User: The target is the VapC45 PIN like domain-containing protein from Acetobacteraceae, possibly just one domain of it: MKFILDENHPPVLARVLEPLAAINDHEAVSVRHLGLEGTKDVDLLHILANPVSKVVLITADKAMSRRRHEVAAIRDTGAVVVIGMKAWNQQPDILERARMLVWWWPTIVRCAENADRGSFLELPWSSSVGALKRWRA

The starting binder is a nanobody: EVQLVESGGGQVETGGSLRLSCQASGSTSRISLEAWFRQRPGKEREFVATIDVATGYATYGSSVKGRFTISRDNAKSTVYLQMNSLKPEDTAVYYCYADVSGRGSWGQGTQVTVSS

Predicted structure:
């Protein structure tokens, strides 16, 4: 799988996750390191679409699940979207975000592997790791 | 460590065709994906086409789908954009892009002008 951290995540978070993703032959990349900031989410999904390797977008933009064009693009490209709940946007501390992403990472990977293409996964801000709430686009 | 050089731009009449080329040099084995973007006069840069290097899987922006074709010669590290049925609204600077191990690299751009 290819995990894409959207431009709302500092690029250093993708660098933290990259070696962890590589353990199971996955990739983690940042939209900012790709130089694709300001690219529409619809276009970003089409750019990164791959029939062989599932694309997993990690975002804190909950409104993405309600916007008609983004939902259609997720369905058409077969992406999986991991949506950080409200607290993820409100956490300014990079170290706290990194710690929480690493803490949840095995669960994120497992849930994304098992999710049908075109699914949403809700990522809570919690030290208690549990299942990610899932639904289809 | 990857340099991208576009060529093949120019003037063409409405309904005409052009083929753009982008030659990659440097650490080209690290390229996982290549793309074309364009910037129309007074507009933001927009996605045109992409190709996955490993699989050859291609995707297109909605405004060019069915008219443009992206392809890659892996031996030459060269990506192409075949542009058919050109329209005046296709007038733009076209940029080559590469994903080099998770870092973006951009070419300098080539001008395409489609006259009425």
């Amino acid at each position: 799988m290819k995990f894409i951290l959207d431009e709302n995540h500092p690029p250093v978070l993708a660098r933290v996750l990259e070696p962890l993703a590589a353990i199971n032959d996955h990739e983690a990349v940042s939209v900012r390191h790709l130089g694709l900031e300001g690219t529409k989410d619809v276009d970003l999904l089409h750019i990164l679409a791959n029939p062989v390797s599932k694309v997993v977008l990690i975002t804190a933009d909950k409104a993405m699940s309600r916007r008609r064009h983004e939902v259609a693009a997720i369905r058409d490209t077969g992406a999986v979207v991991v949506i950080g709940m409200k607290a993820w946007n409100q956490q300014p501390d990079i170290l706290e975000r990194a710690r929480m992403l690493v803490w949840w990472w095995p669960t994120i990977v497992r849930c994304a592997e098992n999710a049908d293409r075109g699914s949403f996964l809700e990522l809570p801000w919690s030290s208690s790791v549990g299942a990610l709430k899932r639904w289809r686009a | 460590e990857v340099q991208l050089v576009e060529s093949g731009g120019g003037q063409v009449e409405t309904g005409g065709s052009l083929r753009l080329s982008c030659q990659a040099s440097g650490s080209t084995s690290r390229i996982s994906l290549e793309a074309w973007f364009r910037q129309r006069p007074g507009k933001e840069r927009e996605f045109v086409a992409t190709i996955d290097v490993a699989t050859g899987y291609a995707t297109y922006g909605s405004s060019v789908k069915g008219r443009f074709t992206i392809s890659r010669d892996n031996a030459k590290s060269t990506v192409y954009l075949q542009m058919n049925s050109l329209k005046p609204e296709d007038t733009a600077v076209y940029y080559c892009y590469a994903d080099v191990s998770g870092r973006g690299s951009w070419g300098q751009g080539t001008q395409v002008t489609v006259s009425s």

Where do they meet?

Reply: The site centers on the target's helical residues H33, L34, H46 and I47 and the loops holding L36 and A49 to V52. The nanobody's framework F37 and F47 rest against target I47, CDR2 lies along the A49 loop, and CDR3 covers L34, with binder D99 forming a salt bridge to target K2. Numbering is sequential along each chain, with no antibody scheme.

The structures are models, and every verdict on whether binding rises, falls or holds steady is computed rather than measured. Each variant is compared with the template, the best design up to that point.

User: In CDR2, D52 hydrogen-bonds to target N50. What does D52L do?

Reply: The predicted effect is positive, and this variant becomes the template. Leucine lies against N50 without the hydrogen bond, and binder R103 now sits near the like-charged target R15. Aspartate is costly to strip of water, so a nonpolar contact may be the better bargain here.

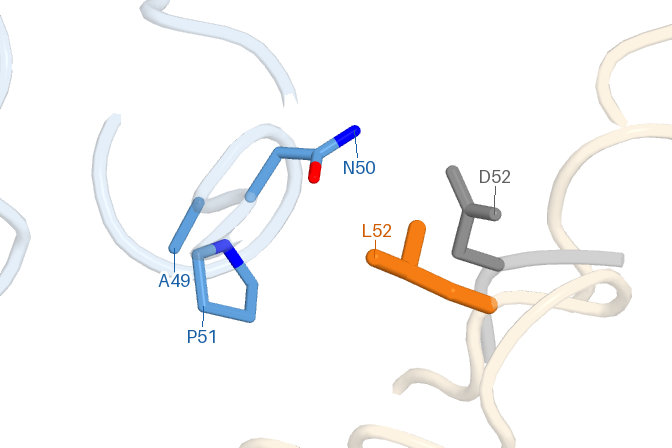
D52L beside target A49, N50 and P51, with the old side chain gray, the new one orange and target residues blue. These views use one predicted model apiece and draw its polar contacts as dashes; the description keeps to bonds found in a majority of the models.

User: What about L52P, Y97R and R103A together? L52 touches target N50, and R103 is near R15. Y97, in CDR3, contacts target L34 and L36 and hydrogen-bonds to the L34 backbone.

Reply: The combination underperforms badly in silico and is dropped. No reliable pose emerges, so there are no new contacts to read. Putting a charge against two leucines could be costly, as could stiffening CDR2 with proline, but the mutations cannot be judged separately here.

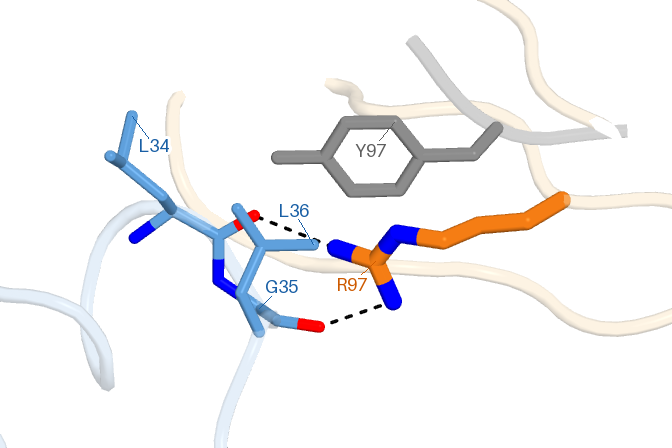
Y97R, shown with target L34, G35 and L36.

User: G102 in CDR3 only grazes target V29, H33 and L34. How does G102R fare?

Reply: It is predicted to bind more weakly, so the template stands. Arginine forms a salt bridge with target E18 and leans on V29, and those gains do not explain the result. Possibly an exposed salt bridge repays too little of the cost of holding a long, flexible side chain still.

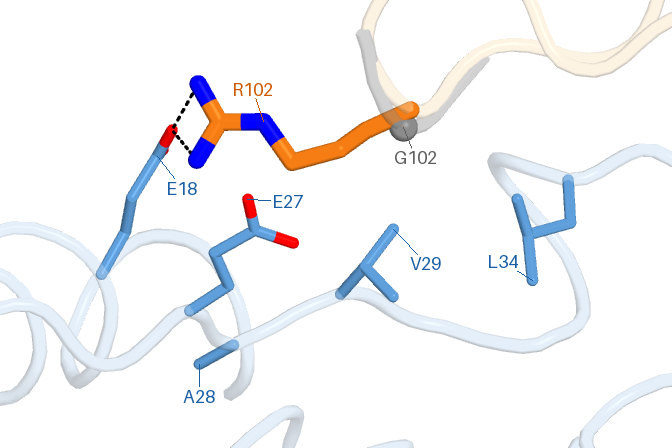
G102R among target E18, E27, V29 and L34.

User: Y97 lies against target L34 and L36 and bonds to the L34 backbone. What happens with Y97W?

Reply: This mutation is expected to help, and it is carried forward. Tryptophan keeps the backbone hydrogen bond and both leucine contacts. With the same partners before and after, the likely explanation is that its larger ring covers the hydrophobic patch more fully while still supplying a donor.

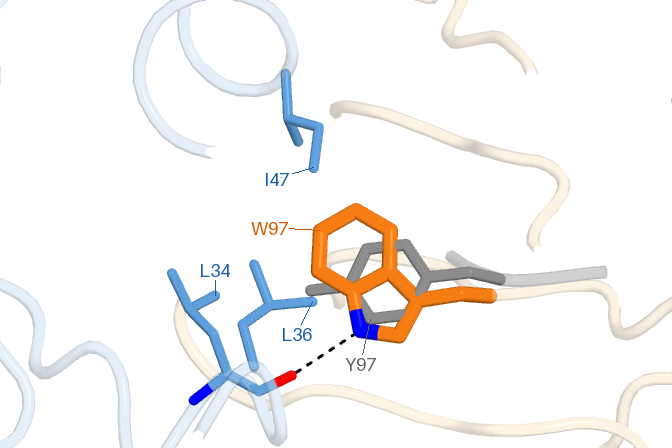
Y97W with target L34, L36 and I47.

User: In CDR2, Y57 rests on target A49 and P51. What about Y57I?

Reply: The predicted effect is negative, and tyrosine stays. Isoleucine reaches P51 but not A49, and binder T59 loses its hydrogen bond to the target's H46 backbone. A broad ring probably spans this loop better than a branched chain, and may help hold its neighbor in place.

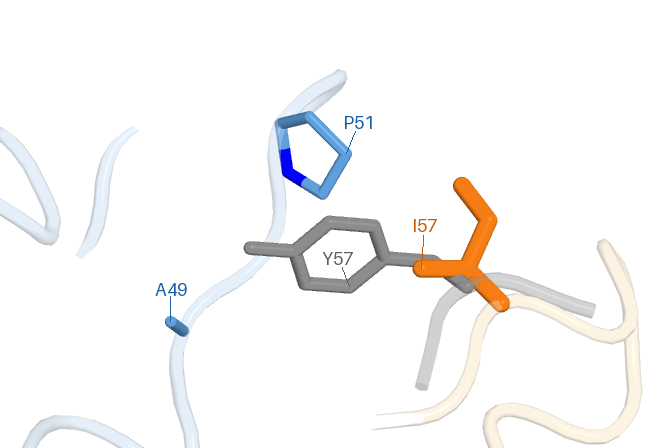
Y57I next to target A49 and P51.

User: T59 itself touches target H46 and bonds to its backbone. What is the verdict on T59V?

Reply: It underperforms in silico and is not kept. Valine still touches H46 but cannot make the hydrogen bond. Since the two side chains are nearly the same shape, the loss points to the threonine hydroxyl.

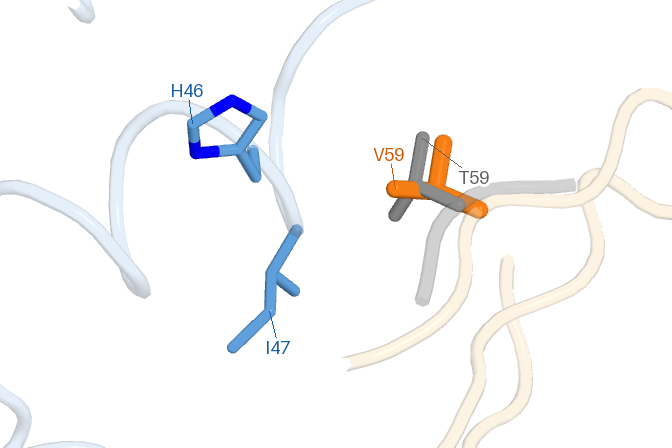
T59V beside target H46 and I47.

User: R103 in CDR3 lies against target H33, close to the positive R15. What does R103Y do?

Reply: Predicted binding is about the same, so the template keeps arginine. Tyrosine preserves the H33 contact and removes the pairing of like charges. That repulsion may cost little, perhaps because water screens it.

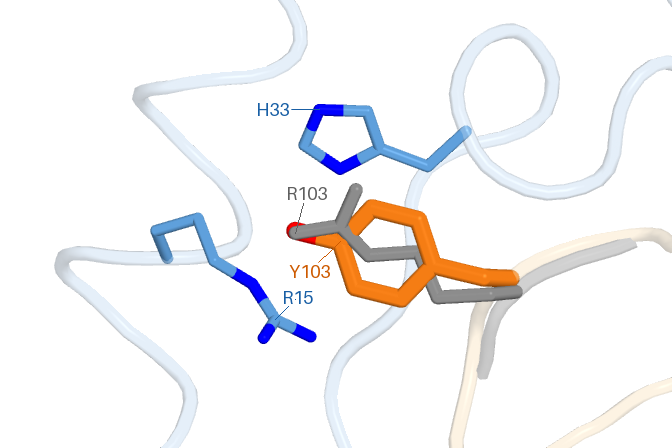
R103Y with target R15 and H33.

User: Consider L33Y, S101R and G102N together. L33, in CDR1, contacts target I47. S101 has no lasting contact, and G102 brushes V29, H33 and L34.

Reply: This variant is predicted to bind more tightly, and all three mutations enter the template. Y33 lies against target L48 and hydrogen-bonds to its backbone and to N50. N102 hydrogen-bonds to target K2 and E27 and touches V29, while R101 finds no stable partner.

Elsewhere, binder F47 gains contact with target H46, W97 reaches I47, and T50 bonds to the I47 backbone. The new hydrogen bonds and closer seating plausibly account for the gain, but no single mutation can take the credit.

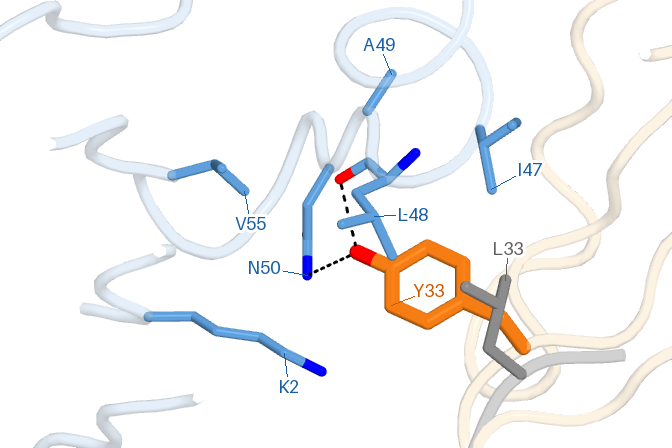
L33Y amid target K2, I47, L48, N50 and V55.

User: The backbone of G104, in CDR3, hydrogen-bonds to the backbone of target H33. How about G104E?

Reply: It is expected to hurt severely, and glycine stays. The complex can no longer be modelled with confidence. Where two backbones come this close, there is probably little room for a side chain, especially a charged one.

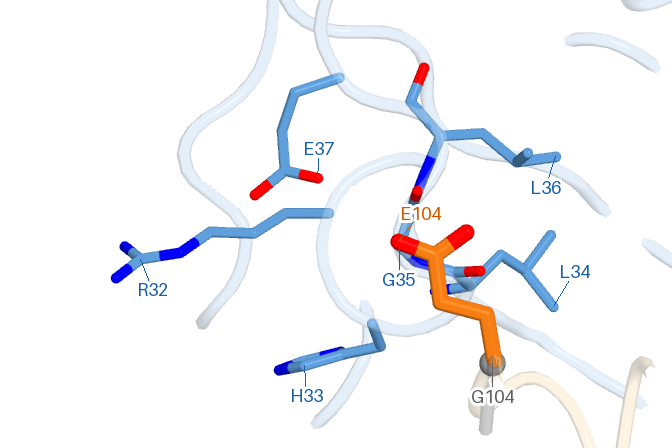
G104E laid onto the template's pose, near target H33, L34, G35 and L36.

User: W97 now touches target L34, L36 and I47 and bonds to the L34 backbone. What if W97Y restores the original residue?

Reply: The predicted effect is strongly negative, so tryptophan remains. This variant also has no dependable pose. The direction fits the idea that the larger ring fills the patch better, but the size is unexplained, since earlier designs dock with tyrosine. The mutations added since may make the interface more reliant on tryptophan.

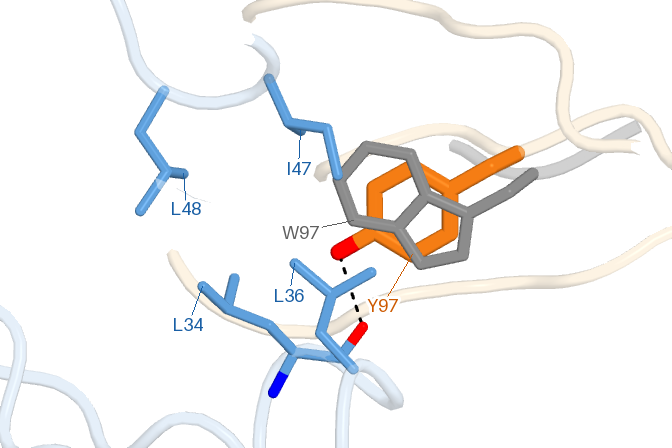
W97Y with target L34, L36, I47 and L48.

User: Back at G104, with its backbone bond to target H33, what does G104I do?

Reply: It is predicted to bind more weakly and is set aside. Isoleucine touches target L34, but the backbone bond disappears. Binder W97 and D99 both lose contact with L34, and R103 moves away from R15. The side chain seems to wedge CDR3 off the surface, which, together with the glutamate result, suggests a need for glycine's small size or backbone freedom.

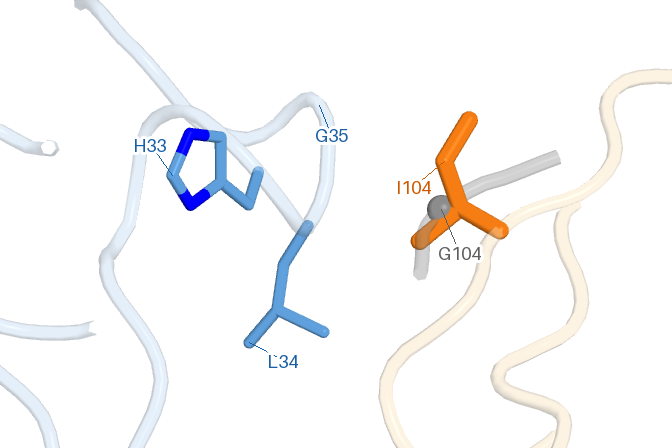
G104I against target H33, L34 and G35.

User: In this template R103 touches target H33, sits near R15 and forms a salt bridge with E18. What about R103H?

Reply: The predicted effect is neutral, and the template is unchanged. Histidine only skims H33 and L34. Losing the salt bridge and the repulsion together may balance out, or both may be weak. As with tyrosine, the position appears tolerant.

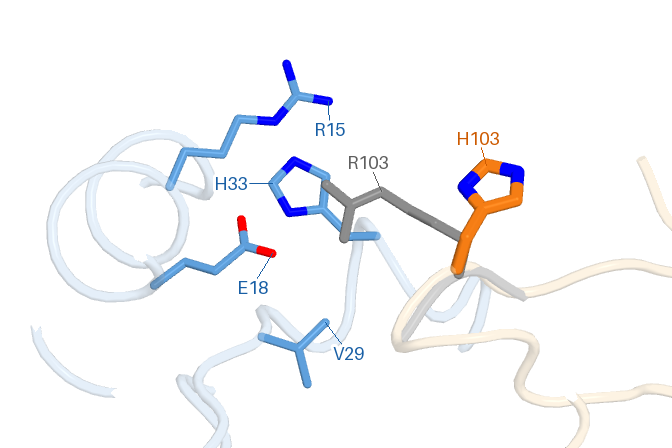
R103H with target R15, E18, V29 and H33.

User: T55 in CDR2 makes only light contact with target V52. How does T55E compare?

Reply: It performs about as well in silico, so threonine is retained. Glutamate rests against V52, and binder R45 gains a hydrogen bond to the target's E37 backbone. Neither brings a net benefit, perhaps because both lie at the exposed rim.

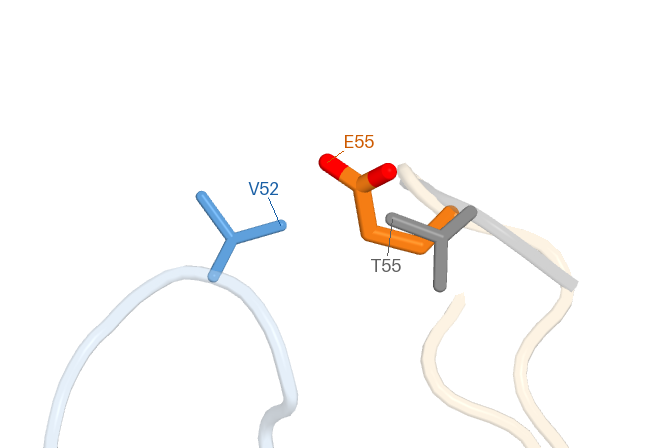
T55E beside target V52.

User: L52 lies against target N50. What does L52P do alone?

Reply: It is expected to hurt, and leucine stays. Proline merely brushes target A49. Binder T55 settles against V52, but Y57 loses A49, F47 loses H46, and T59 loses its bond to the H46 backbone. Proline probably distorts CDR2, so being nonpolar is not enough here. It may have contributed to the earlier triple variant's poor showing, although the template differs.

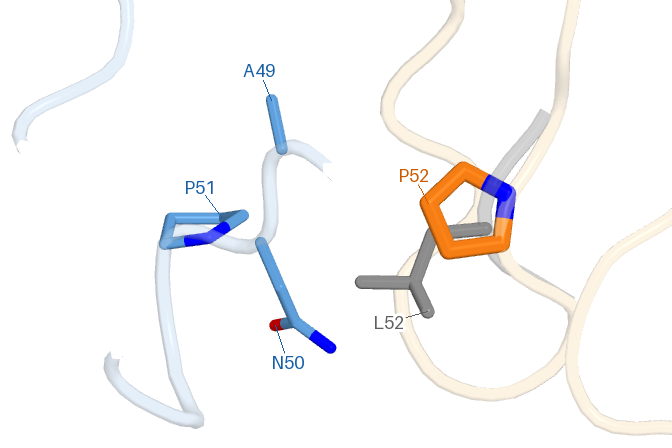
L52P with target A49, N50 and P51.

User: S32 in CDR1 makes glancing contact with target K2. And S32A?

Reply: No real change is predicted, so serine remains. Alanine has no consistent target contact, and binder R103 loses its salt bridge with E18. Both interactions appear dispensable.

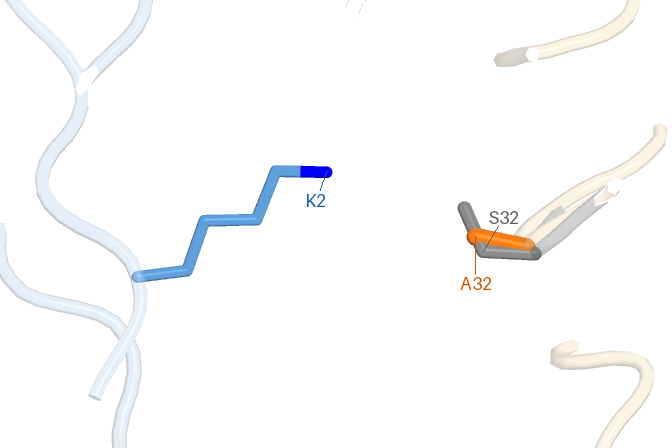
S32A near target K2.

User: Which design comes out best overall?

Reply: The one carrying L33Y, D52L, Y97W, S101R and G102N. Its interface is modelled with confidence, and it is predicted to bind far more tightly than the starting nanobody.

Its sequence is: EVQLVESGGGQVETGGSLRLSCQASGSTSRISYEAWFRQRPGKEREFVATILVATGYATYGSSVKGRFTISRDNAKSTVYLQMNSLKPEDTAVYYCWADVRNRGSWGQGTQVTVSS

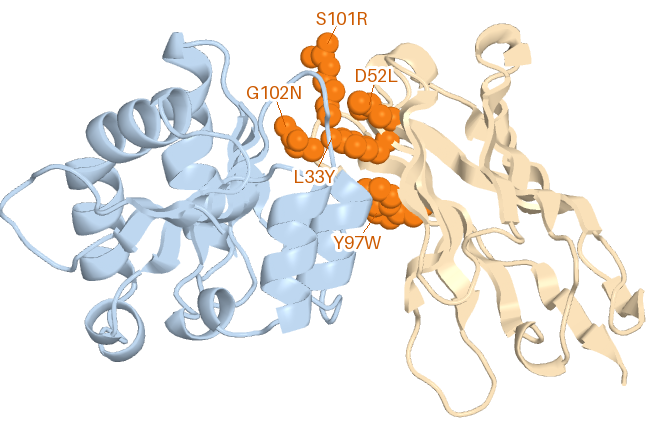
The final complex, with the target pale blue, the binder pale orange and side chains that differ from the start as orange spheres.

User: What does this target want from a binder?

Reply: The predictions favor aromatic cover over the target's L34, L36 and I47, with tryptophan at binder position 97 also donating a hydrogen bond to the L34 backbone. Framework F37 and F47 share that surface, and D99 pairs with target K2, though none of these three is varied.

Along the target's H46 to P51 stretch, they favor leucine at binder position 52, a broad ring at 57 and threonine's hydroxyl at 59. Glycine at 104 lets CDR3 meet the H33 backbone. Y33 and N102 add hydrogen bonds, but are supported only as a group with R101. Positions 32, 55 and 103 tolerate the substitutions tried, without gain.

The predictions argue against a bulky or charged side chain at 104, proline at 52, a smaller ring at 97 and arginine at 102. On this surface, close fit and hydrogen bonds to the target's backbone appear to matter more than extra salt bridges at the edge.